The target is the N-terminal domain of an actinomycete protein annotated as phosphoserine phosphatase RsbU. The site is a mostly helical surface with an adjoining loop, mixing charged and hydrophobic side chains, and the binder is a nanobody. All structures and effects here are computed, and none has been confirmed by experiment.

Target sequence: MSELDDLARSYRVGFLRYLARHEESALASGYELGRSAVVEGLSLLELARVHHEVLLEALQRTPAEDLAAVATGASEFLLEVLATYDMAQRGFRPG

Starting nanobody: QVQLVETGGGLVQAGGSLRLSCAASGRNLSIRIMAWFRQAPGTEREFVALISRAGSADYADSVKGRFVISRDNDKNMAYLQMNSLKSEDTAIYYCGAHVLRRDSSGGLVYAGDYWGQGTQVTVSS

Backbone model:
Amino acid sequence: MSELDDLARSYRVGFLRYLARHEESALASGYELGRSAVVEGLSLLELARVHHEVLLEALQRTPAEDLAAVATGASEFLLEVLATYDMAQRGFRPG
Amino acid sequence: QVQLVETGGGLVQAGGSLRLSCAASGRNLSIRIMAWFRQAPGTEREFVALISRAGSADYADSVKGRFVISRDNDKNMAYLQMNSLKSEDTAIYYCGAHVLRRDSSGGLVYAGDYWGQGTQVTVSS
């Protein structure tokens, strides 16, 4: 379909893996997703849309007492995905 | 508070090599990206190299093949091996870091992007 569809699938896998185990390997996958998005010129807003969709799916499966923990883990994964976007604002240009 | 300190700058002949180090200090740091930028007189600061926590590296075209970035996560150190140096590599080299911090519950929160004061590299002909 589209690069956004591929991104969404990869985002979901990395996101859910991180929520389950909080491992550095899942964060590394998040980093690479964000880096690839910057290289491909994908809009930060489209990335935010993908994050929203995946987060909503996760919250729909989450008991009420666990919502804060899932939201926190989601923010942690998003921070890793956004790392390259942040560095790009400071003059970084991935090759 | 995060502090970055660059060392290893100096004077070197064209064609020579130099190794820069960057030490990051602070409590409960999780440093996600370490990077090198440089600035020559009369120019804007330019990107040189960066490396992710997992070891994924990116380089500016002008240094690719000549410079190698690496890091030691346990020591919060980054290194820039600069080979085949040219006069146009003369600049102040700045270390930068994209930093998260672990809070008391073990969660990661954004602490900021931090920069060192720089170290001079001068390449003579």
């Amino acid at each position: 379909m589209s690069e956004l569809d591929d991104l969404a699938r990869s985002y979901r896998v990395g996101f859910l893996r991180y929520l389950a185990r909080h491992e550095e390997s899942a964060l590394a996958s998040g980093y690479e997703l964000g880096r690839s998005a910057v290289v491909e010129g994908l809009s930060l807003l489209e990335l935010a849309r993908v994050h929203h969709e995946v987060l909503l799916e996760a919250l729909q499966r989450t008991p009420a007492e666990d919502l804060a923990a899932v939201a926190t883990g989601a923010s942690e994964f998003l921070l890793e995905v956004l790392a390259t976007y942040d560095m790009a604002q400071r003059g970084f240009r991935p090759g | 508070q995060v502090q970055l300190v660059e060392t290893g700058g100096g004077l070197v002949q064209a064609g020579g090599s130099l190794r820069l180090s960057c030490a990051a200090s602070g409590r409960n740091l999780s440093i996600r990206i370490m990077a090198w930028f440089r600035q020559a007189p009369g120019t804007e600061r330019e990107f040189v190299a960066l490396i992710s926590r997992a070891g994924s590296a990116d380089y500016a075209d002008s240094v690719k093949g000549r410079f190698v970035i690496s890091r030691d996560n346990d020591k919060n150190m980054a290194y820039l091996q600069m080979n085949s140096l040219k006069s146009e590599d003369t600049a102040i080299y700045y270390c930068g870091a994209h930093v998260l911090r672990r809070d008391s519950s073990g969660g990661l929160v954004y602490a900021g992007d931090y920069w060192g004061q720089g170290t001079q590299v001068t390449v003579s002909s």

Numbering is sequential along each chain, not by an antibody scheme. Edited residues are the binder's, and the residues they touch are the target's. Each candidate is made from, and compared with, the best design so far, called the incumbent.

Q: What does Leu108→Ile do in CDR3, where leucine rests against target Glu76 and hydrogen-bonds to it through the backbone?

A: It is predicted to diminish binding sharply. Isoleucine touches Ser75, Glu76 and Leu79 but loses the hydrogen bond, and binder Trp115 leaves Arg90. Branching close to the backbone may suit this loop position poorly.

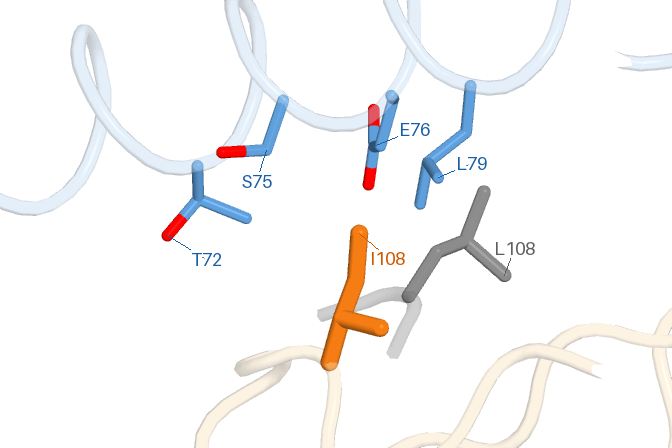
Leu108→Ile near target Ser75, Glu76 and Leu79, with the old side chain gray, the new one orange and target residues blue. The close-ups each come from a single predicted structure, whose polar contacts are dashed; the text goes by what most predictions agree on, which may be fewer bonds.

Q: What about Arg32→Met/Leu108→Ser? Arg32, in CDR1, forms salt bridges with target Glu24 and Glu80, while Leu108 meets Glu76.

A: The calculation strongly disfavors the pair and finds no reliable binding position. Methionine cannot form those salt bridges, a plausible cause, though serine may contribute.

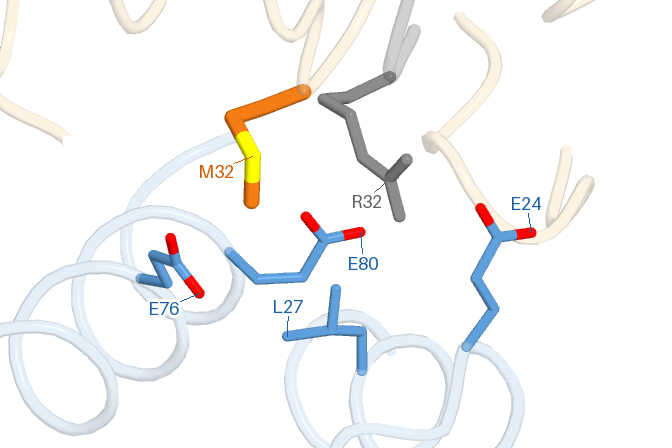
Arg32→Met with target Glu24 and Glu80.

Q: How does Asp58→Arg/Tyr110→Gly fare? In CDR2, Asp58 pairs with target Arg35 and touches Phe92; in CDR3, Tyr110 lies against Leu79.

A: Predicted binding falls steeply. The nanobody shifts, Arg58 only grazes Val38, Thr84 and Ala88, and Gly110 makes no lasting contact. Repulsion from Arg35 and the missing ring could both matter.

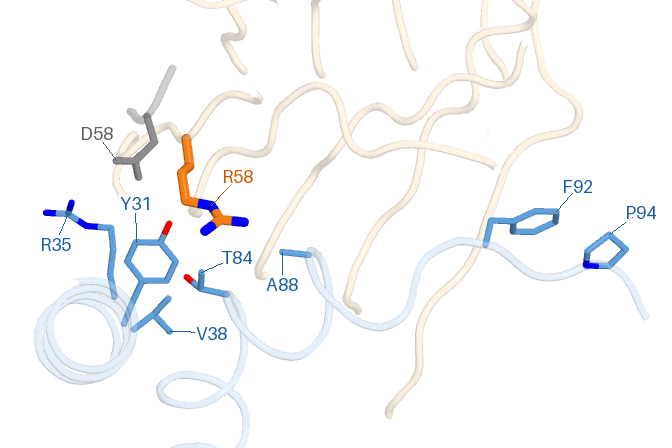
Asp58→Arg with target Arg35, Val38, Thr84, Ala88 and Phe92.

Q: And Leu29→Ile/Leu108→Asn? Leu29, in CDR1, has no stable target contact, whereas Leu108 lies on Glu76.

A: This candidate is favored by the calculation and becomes the incumbent. Ile29 stays off the target and Asn108 merely brushes Thr72, but binder Leu100 and Arg102 now reach Glu76, the arginine through a salt bridge. CDR3 may settle better, though neither edit can be credited alone.

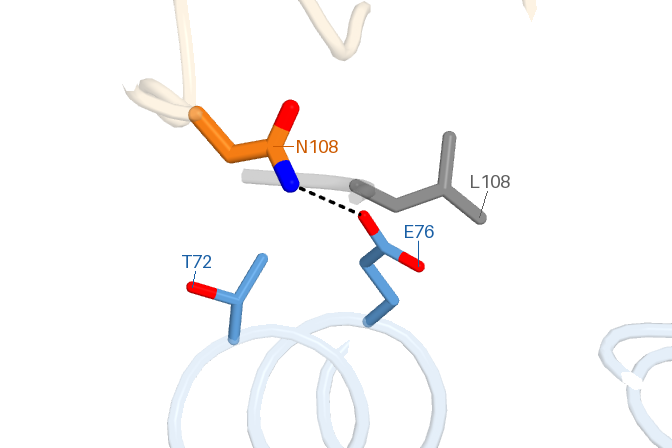
Leu108→Asn near target Thr72 and Glu76.

Q: What follows from Arg32→His/Leu50→Met? Arg32 bridges target Glu24 and Glu80, and Leu50, in CDR2, nestles against Met87 and Phe92.

A: The edits are predicted to diminish binding greatly. His32 touches Leu79 and hydrogen-bonds to Glu80, while Met50 adds Tyr31 to its neighbors. Shorter and mostly neutral, histidine keeps neither salt bridge, which probably outweighs the added contacts.

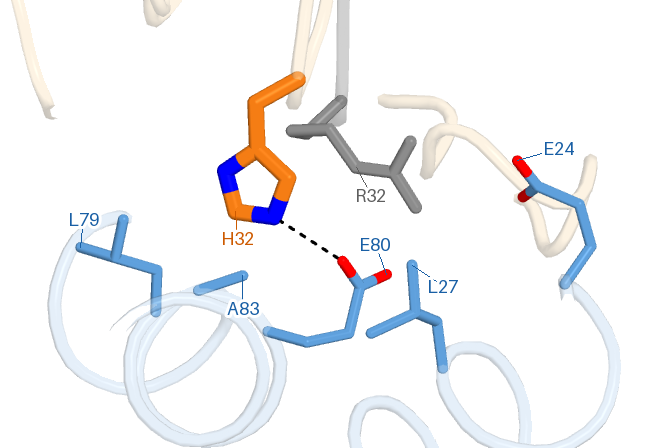
Arg32→His with target Glu24, Leu79 and Glu80.

Q: What happens with Asp113→Thr, at a CDR3 position that forms a salt bridge with target Arg90?

A: It is predicted to boost binding and is carried forward. Threonine hydrogen-bonds to Arg90 and lies against it. Removing a negative charge near target Asp86 may repay the lost salt bridge, though the contacts do not settle this.

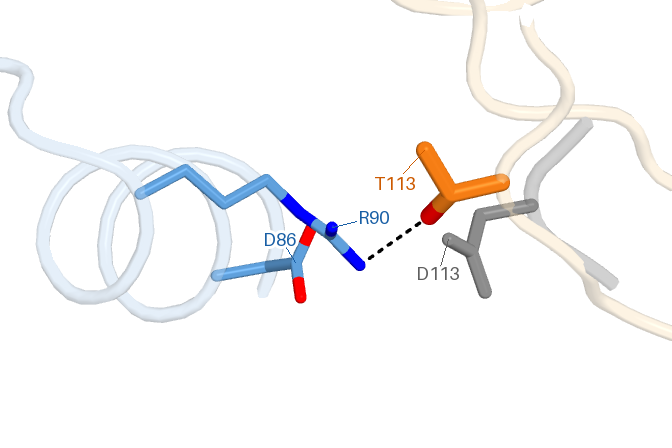
Asp113→Thr with target Asp86 and Arg90.

Q: How does CDR2 take Ser52→Gly/Arg53→Gln/Asp58→Thr? Ser52 touches target Tyr31, Arg53 pairs with Glu24, and Asp58 pairs with Arg35 beside Phe92.

A: The trio is heavily disfavored by the calculation. Gly52 makes a backbone hydrogen bond to Tyr31, but Gln53 and Thr58 hardly reach the old partners. Losing both salt bridges is the likely cost.

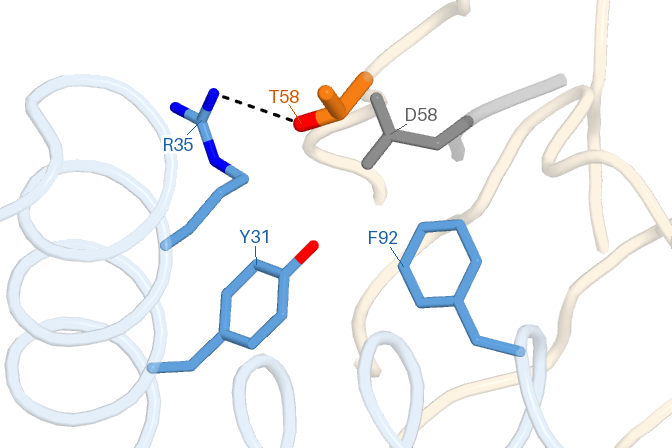
Asp58→Thr with target Tyr31, Arg35 and Phe92.

Q: What does Asp58→Ser do by itself, given the aspartate's salt bridge to target Arg35 and contact with Phe92?

A: Modelled binding drops markedly. Serine still touches Phe92 and hydrogen-bonds to Arg35, and the other contacts hold. This points to the negative charge itself as what matters here.

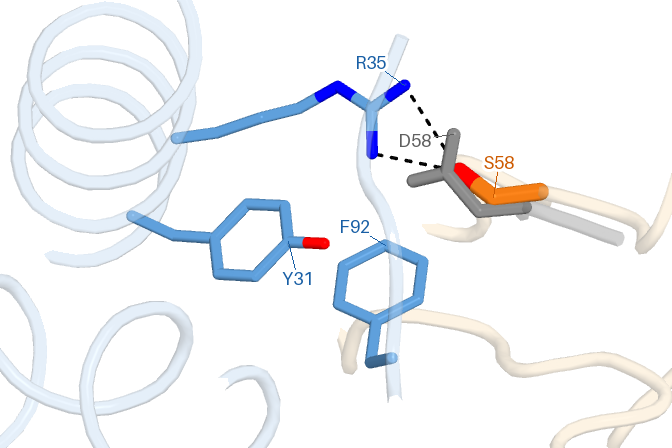
Asp58→Ser with target Arg35 and Phe92.

Q: What comes of His98→Tyr/Gly107→Ala/Asn108→Leu in CDR3? His98 touches target Ala83 and Met87 and hydrogen-bonds to Asp86, Gly107 skims Thr72, and Asn108 has no consistent partner.

A: Together they are predicted to boost binding, and all three enter the incumbent. Tyr98 lies on Ala83 and Asp86 and hydrogen-bonds to the backbone of Leu79. Ala107 skims Thr72 and Glu76, and Leu108 regains its original hold on Glu76. Either new hydrogen bond could help, but their shares are unknown.

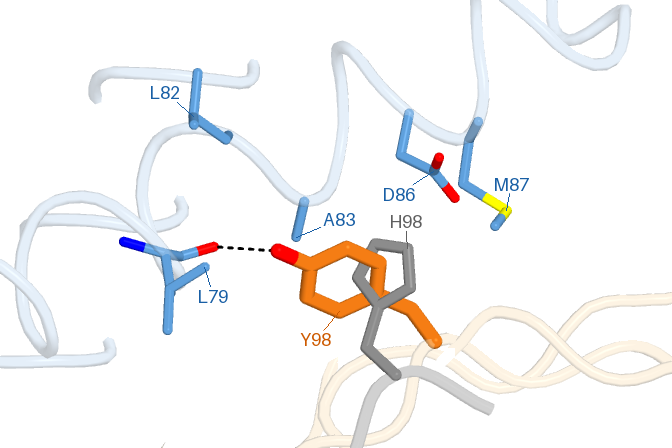
His98→Tyr with target Leu79, Ala83, Asp86 and Met87.

Q: What of Ile33→Leu/Ser52→Asp/Thr113→Ala? Ile33, in CDR1, sits against target Tyr31, Ala83 and Met87; Ser52 touches Tyr31; Thr113 now hydrogen-bonds to Asp86 and leans on Arg90.

A: The calculation disfavors this by a wide margin and cannot place the nanobody with confidence. Altered hydrophobic shape, a new charge by Tyr31 and a lost hydroxyl are all possible causes.

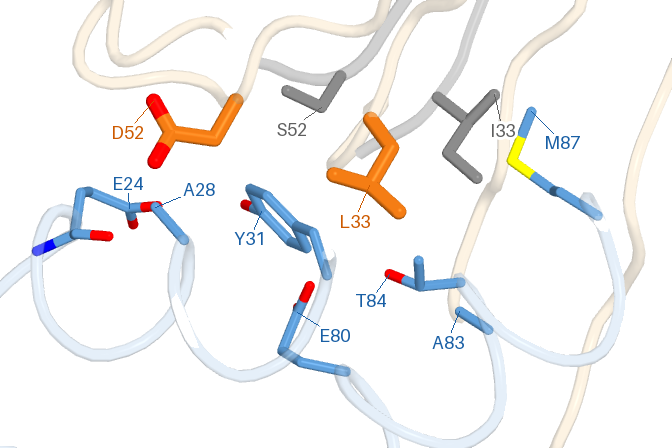
Ile33→Leu/Ser52→Asp with target Tyr31, Ala83 and Met87.

Q: What is the effect of Tyr98→Phe/Thr113→Ile? These residues hydrogen-bond to the target's Leu79 backbone and Asp86, respectively.

A: The pair is predicted to diminish binding. Phe98 still covers Ala83 and Asp86, and Ile113 touches Asp86 and Arg90, but both hydrogen bonds vanish. At least one of the hydroxyls therefore seems useful.

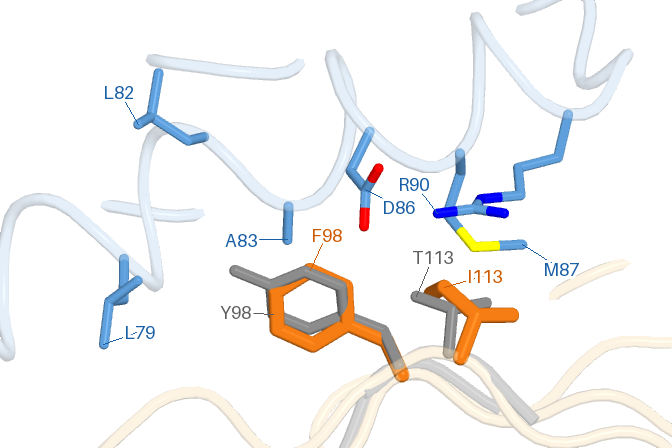
Tyr98→Phe/Thr113→Ile with target Leu79, Ala83, Asp86 and Arg90.

Q: How does Tyr98→Met/Thr113→Gln compare, again replacing the partners of target Leu79, Ala83, Asp86 and Arg90?

A: It is disfavored by the calculation. Gln113 hydrogen-bonds to Asp86 and Arg90, but Met98 keeps only Ala83, and binder Trp115 loses Arg90. The extra polar contacts apparently fail to offset these losses.

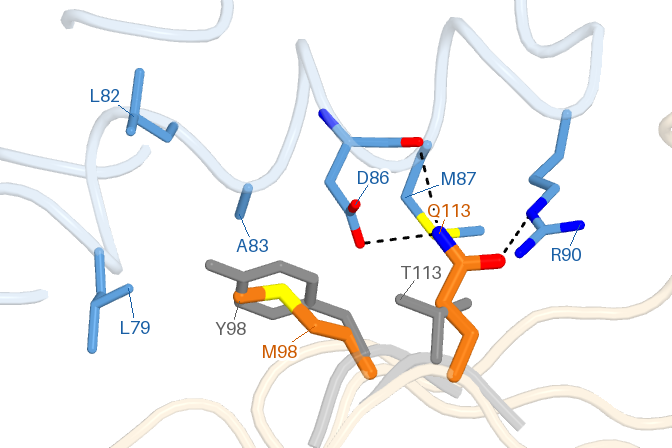
Tyr98→Met/Thr113→Gln with target Leu79, Ala83, Asp86 and Arg90.

Q: Where does Arg32→Asn/Leu108→Tyr lead? Arg32 holds target Glu24 and Glu80, and Leu108 holds Glu76.

A: A large loss of binding is predicted, and no dependable arrangement emerges. Neutral asparagine cannot replace the salt bridges, consistent with the earlier Arg32 edits, although the bulky tyrosine may also interfere.

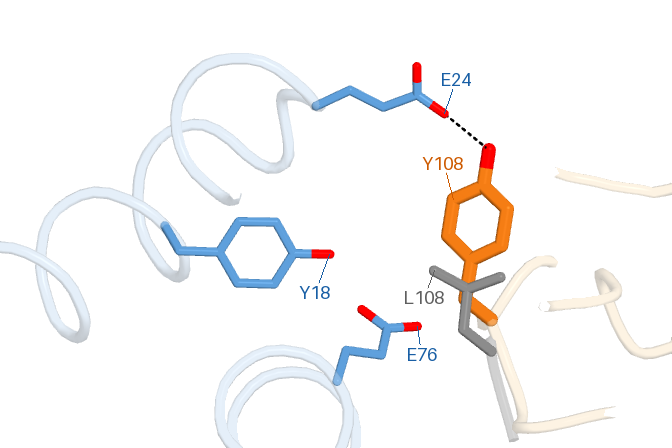
Leu108→Tyr with target Tyr18, Glu24 and Glu76.

Q: What does Leu50→Asn/Leu108→Phe bring? Leu50 contacts target Met87 and Phe92, and Leu108 contacts Glu76.

A: These edits are predicted to diminish binding. Phe108 preserves the Glu76 contacts, backbone hydrogen bond included, while Asn50 loses Met87. A polar side chain on this hydrophobic patch is the likelier cause, though it is not tested alone.

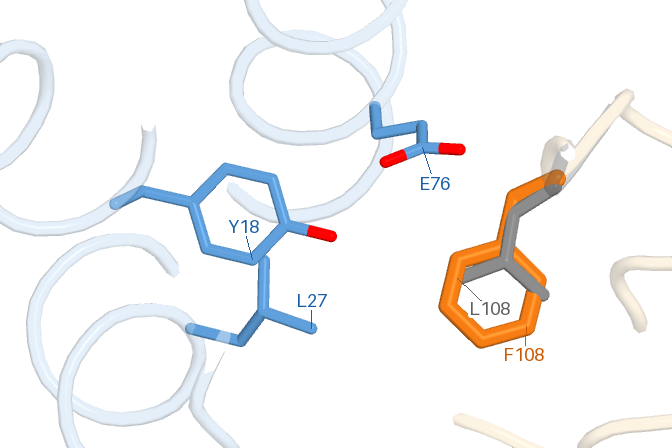
Leu108→Phe with target Tyr18, Leu27 and Glu76.

Q: How about Leu50→Ile/Tyr98→Gly/Leu100→Phe? Leu50 meets target Met87 and Phe92, Tyr98 spans Leu79, Ala83 and Asp86, and Leu100 touches Leu79.

A: The calculation strongly disfavors the combination. Ile50 keeps both partners and Phe100 adds Glu76, but Gly98 loses touch with the target. The gap left by the tyrosine probably accounts for much of the drop.

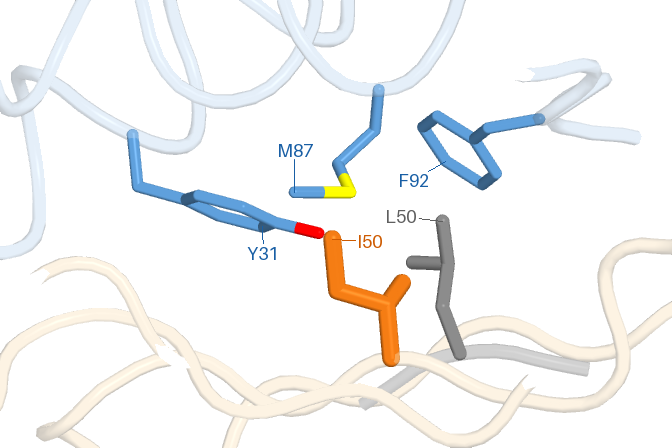
Leu50→Ile with target Tyr31, Met87 and Phe92.

Q: What results from Ile33→Tyr/Ser56→Val/Asp58→Gln? Ile33 rests on target Tyr31, Ala83 and Met87, Ser56 hydrogen-bonds to Glu32, and Asp58 pairs with Arg35.

A: Binding is predicted to diminish severely. The nanobody moves, with Tyr33 adding a hydrogen bond to Glu80 and Gln58 one to Tyr31, while Val56 just grazes Ala28. Losing the links to Glu32 and Arg35 may unseat CDR2, and the larger ring could contribute.

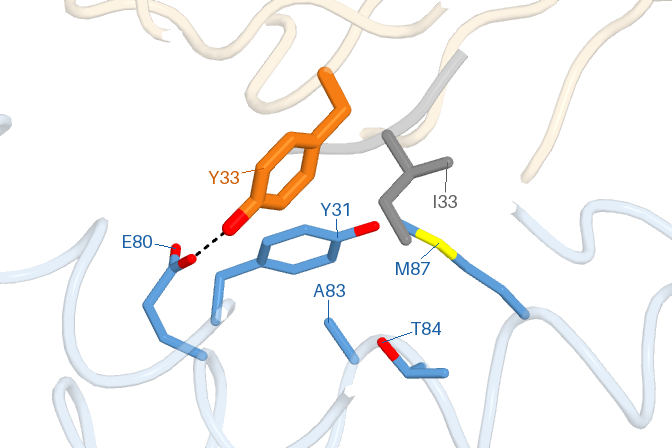
Ile33→Tyr with target Tyr31, Glu80, Ala83 and Met87.

Q: What does Ala107→Thr do, where alanine lightly touches target Thr72 and Glu76?

A: Predicted binding is essentially unchanged, so the incumbent stays. Threonine sits more fully against both residues, which suggests that extra contact at this edge adds little.

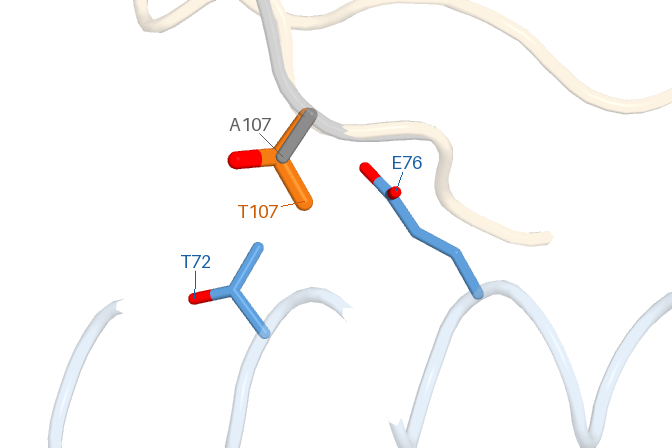
Ala107→Thr with target Thr72 and Glu76.

The best design overall carries Leu29→Ile/His98→Tyr/Gly107→Ala/Asp113→Thr, with position 108 back to leucine. The calculation favors it greatly over the start and models its interface with confidence.

Final nanobody: QVQLVETGGGLVQAGGSLRLSCAASGRNISIRIMAWFRQAPGTEREFVALISRAGSADYADSVKGRFVISRDNDKNMAYLQMNSLKSEDTAIYYCGAYVLRRDSSGALVYAGTYWGQGTQVTVSS

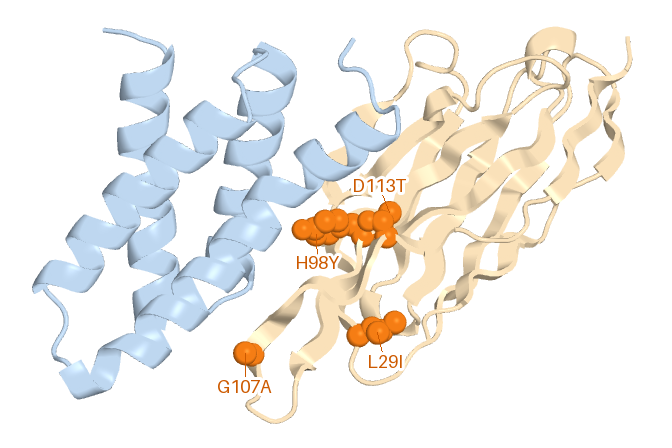
The final complex, with the target pale blue, the binder pale orange and side chains that differ from the start as orange spheres.

For this target, the predictions favor complementary charges around a hydrophobic center. Binder Asp58 opposite target Arg35 has the clearest support. Arginines at binder positions 32 and 53 suit target Glu24, with Arg32 also reaching Glu80, although both were only edited alongside other positions. In the center, binder Ile33, Phe47 and Leu50 cover target Tyr31, Ala83, Met87 and Phe92, and framework Phe37 and Trp115 flank target Arg90.

In CDR3, the predictions favor side chains that both pack and hydrogen-bond: Tyr98 toward the target's Leu79 backbone, and neutral Thr113 by target Asp86 and Arg90. Binder position 107 accepts alanine or threonine, and leucine and asparagine at 108 each appear in favored candidates. The predictions argue against isoleucine at 108, removing the charges at 32, 53 or 58, and, more tentatively, a polar residue at 50 or glycine at 98.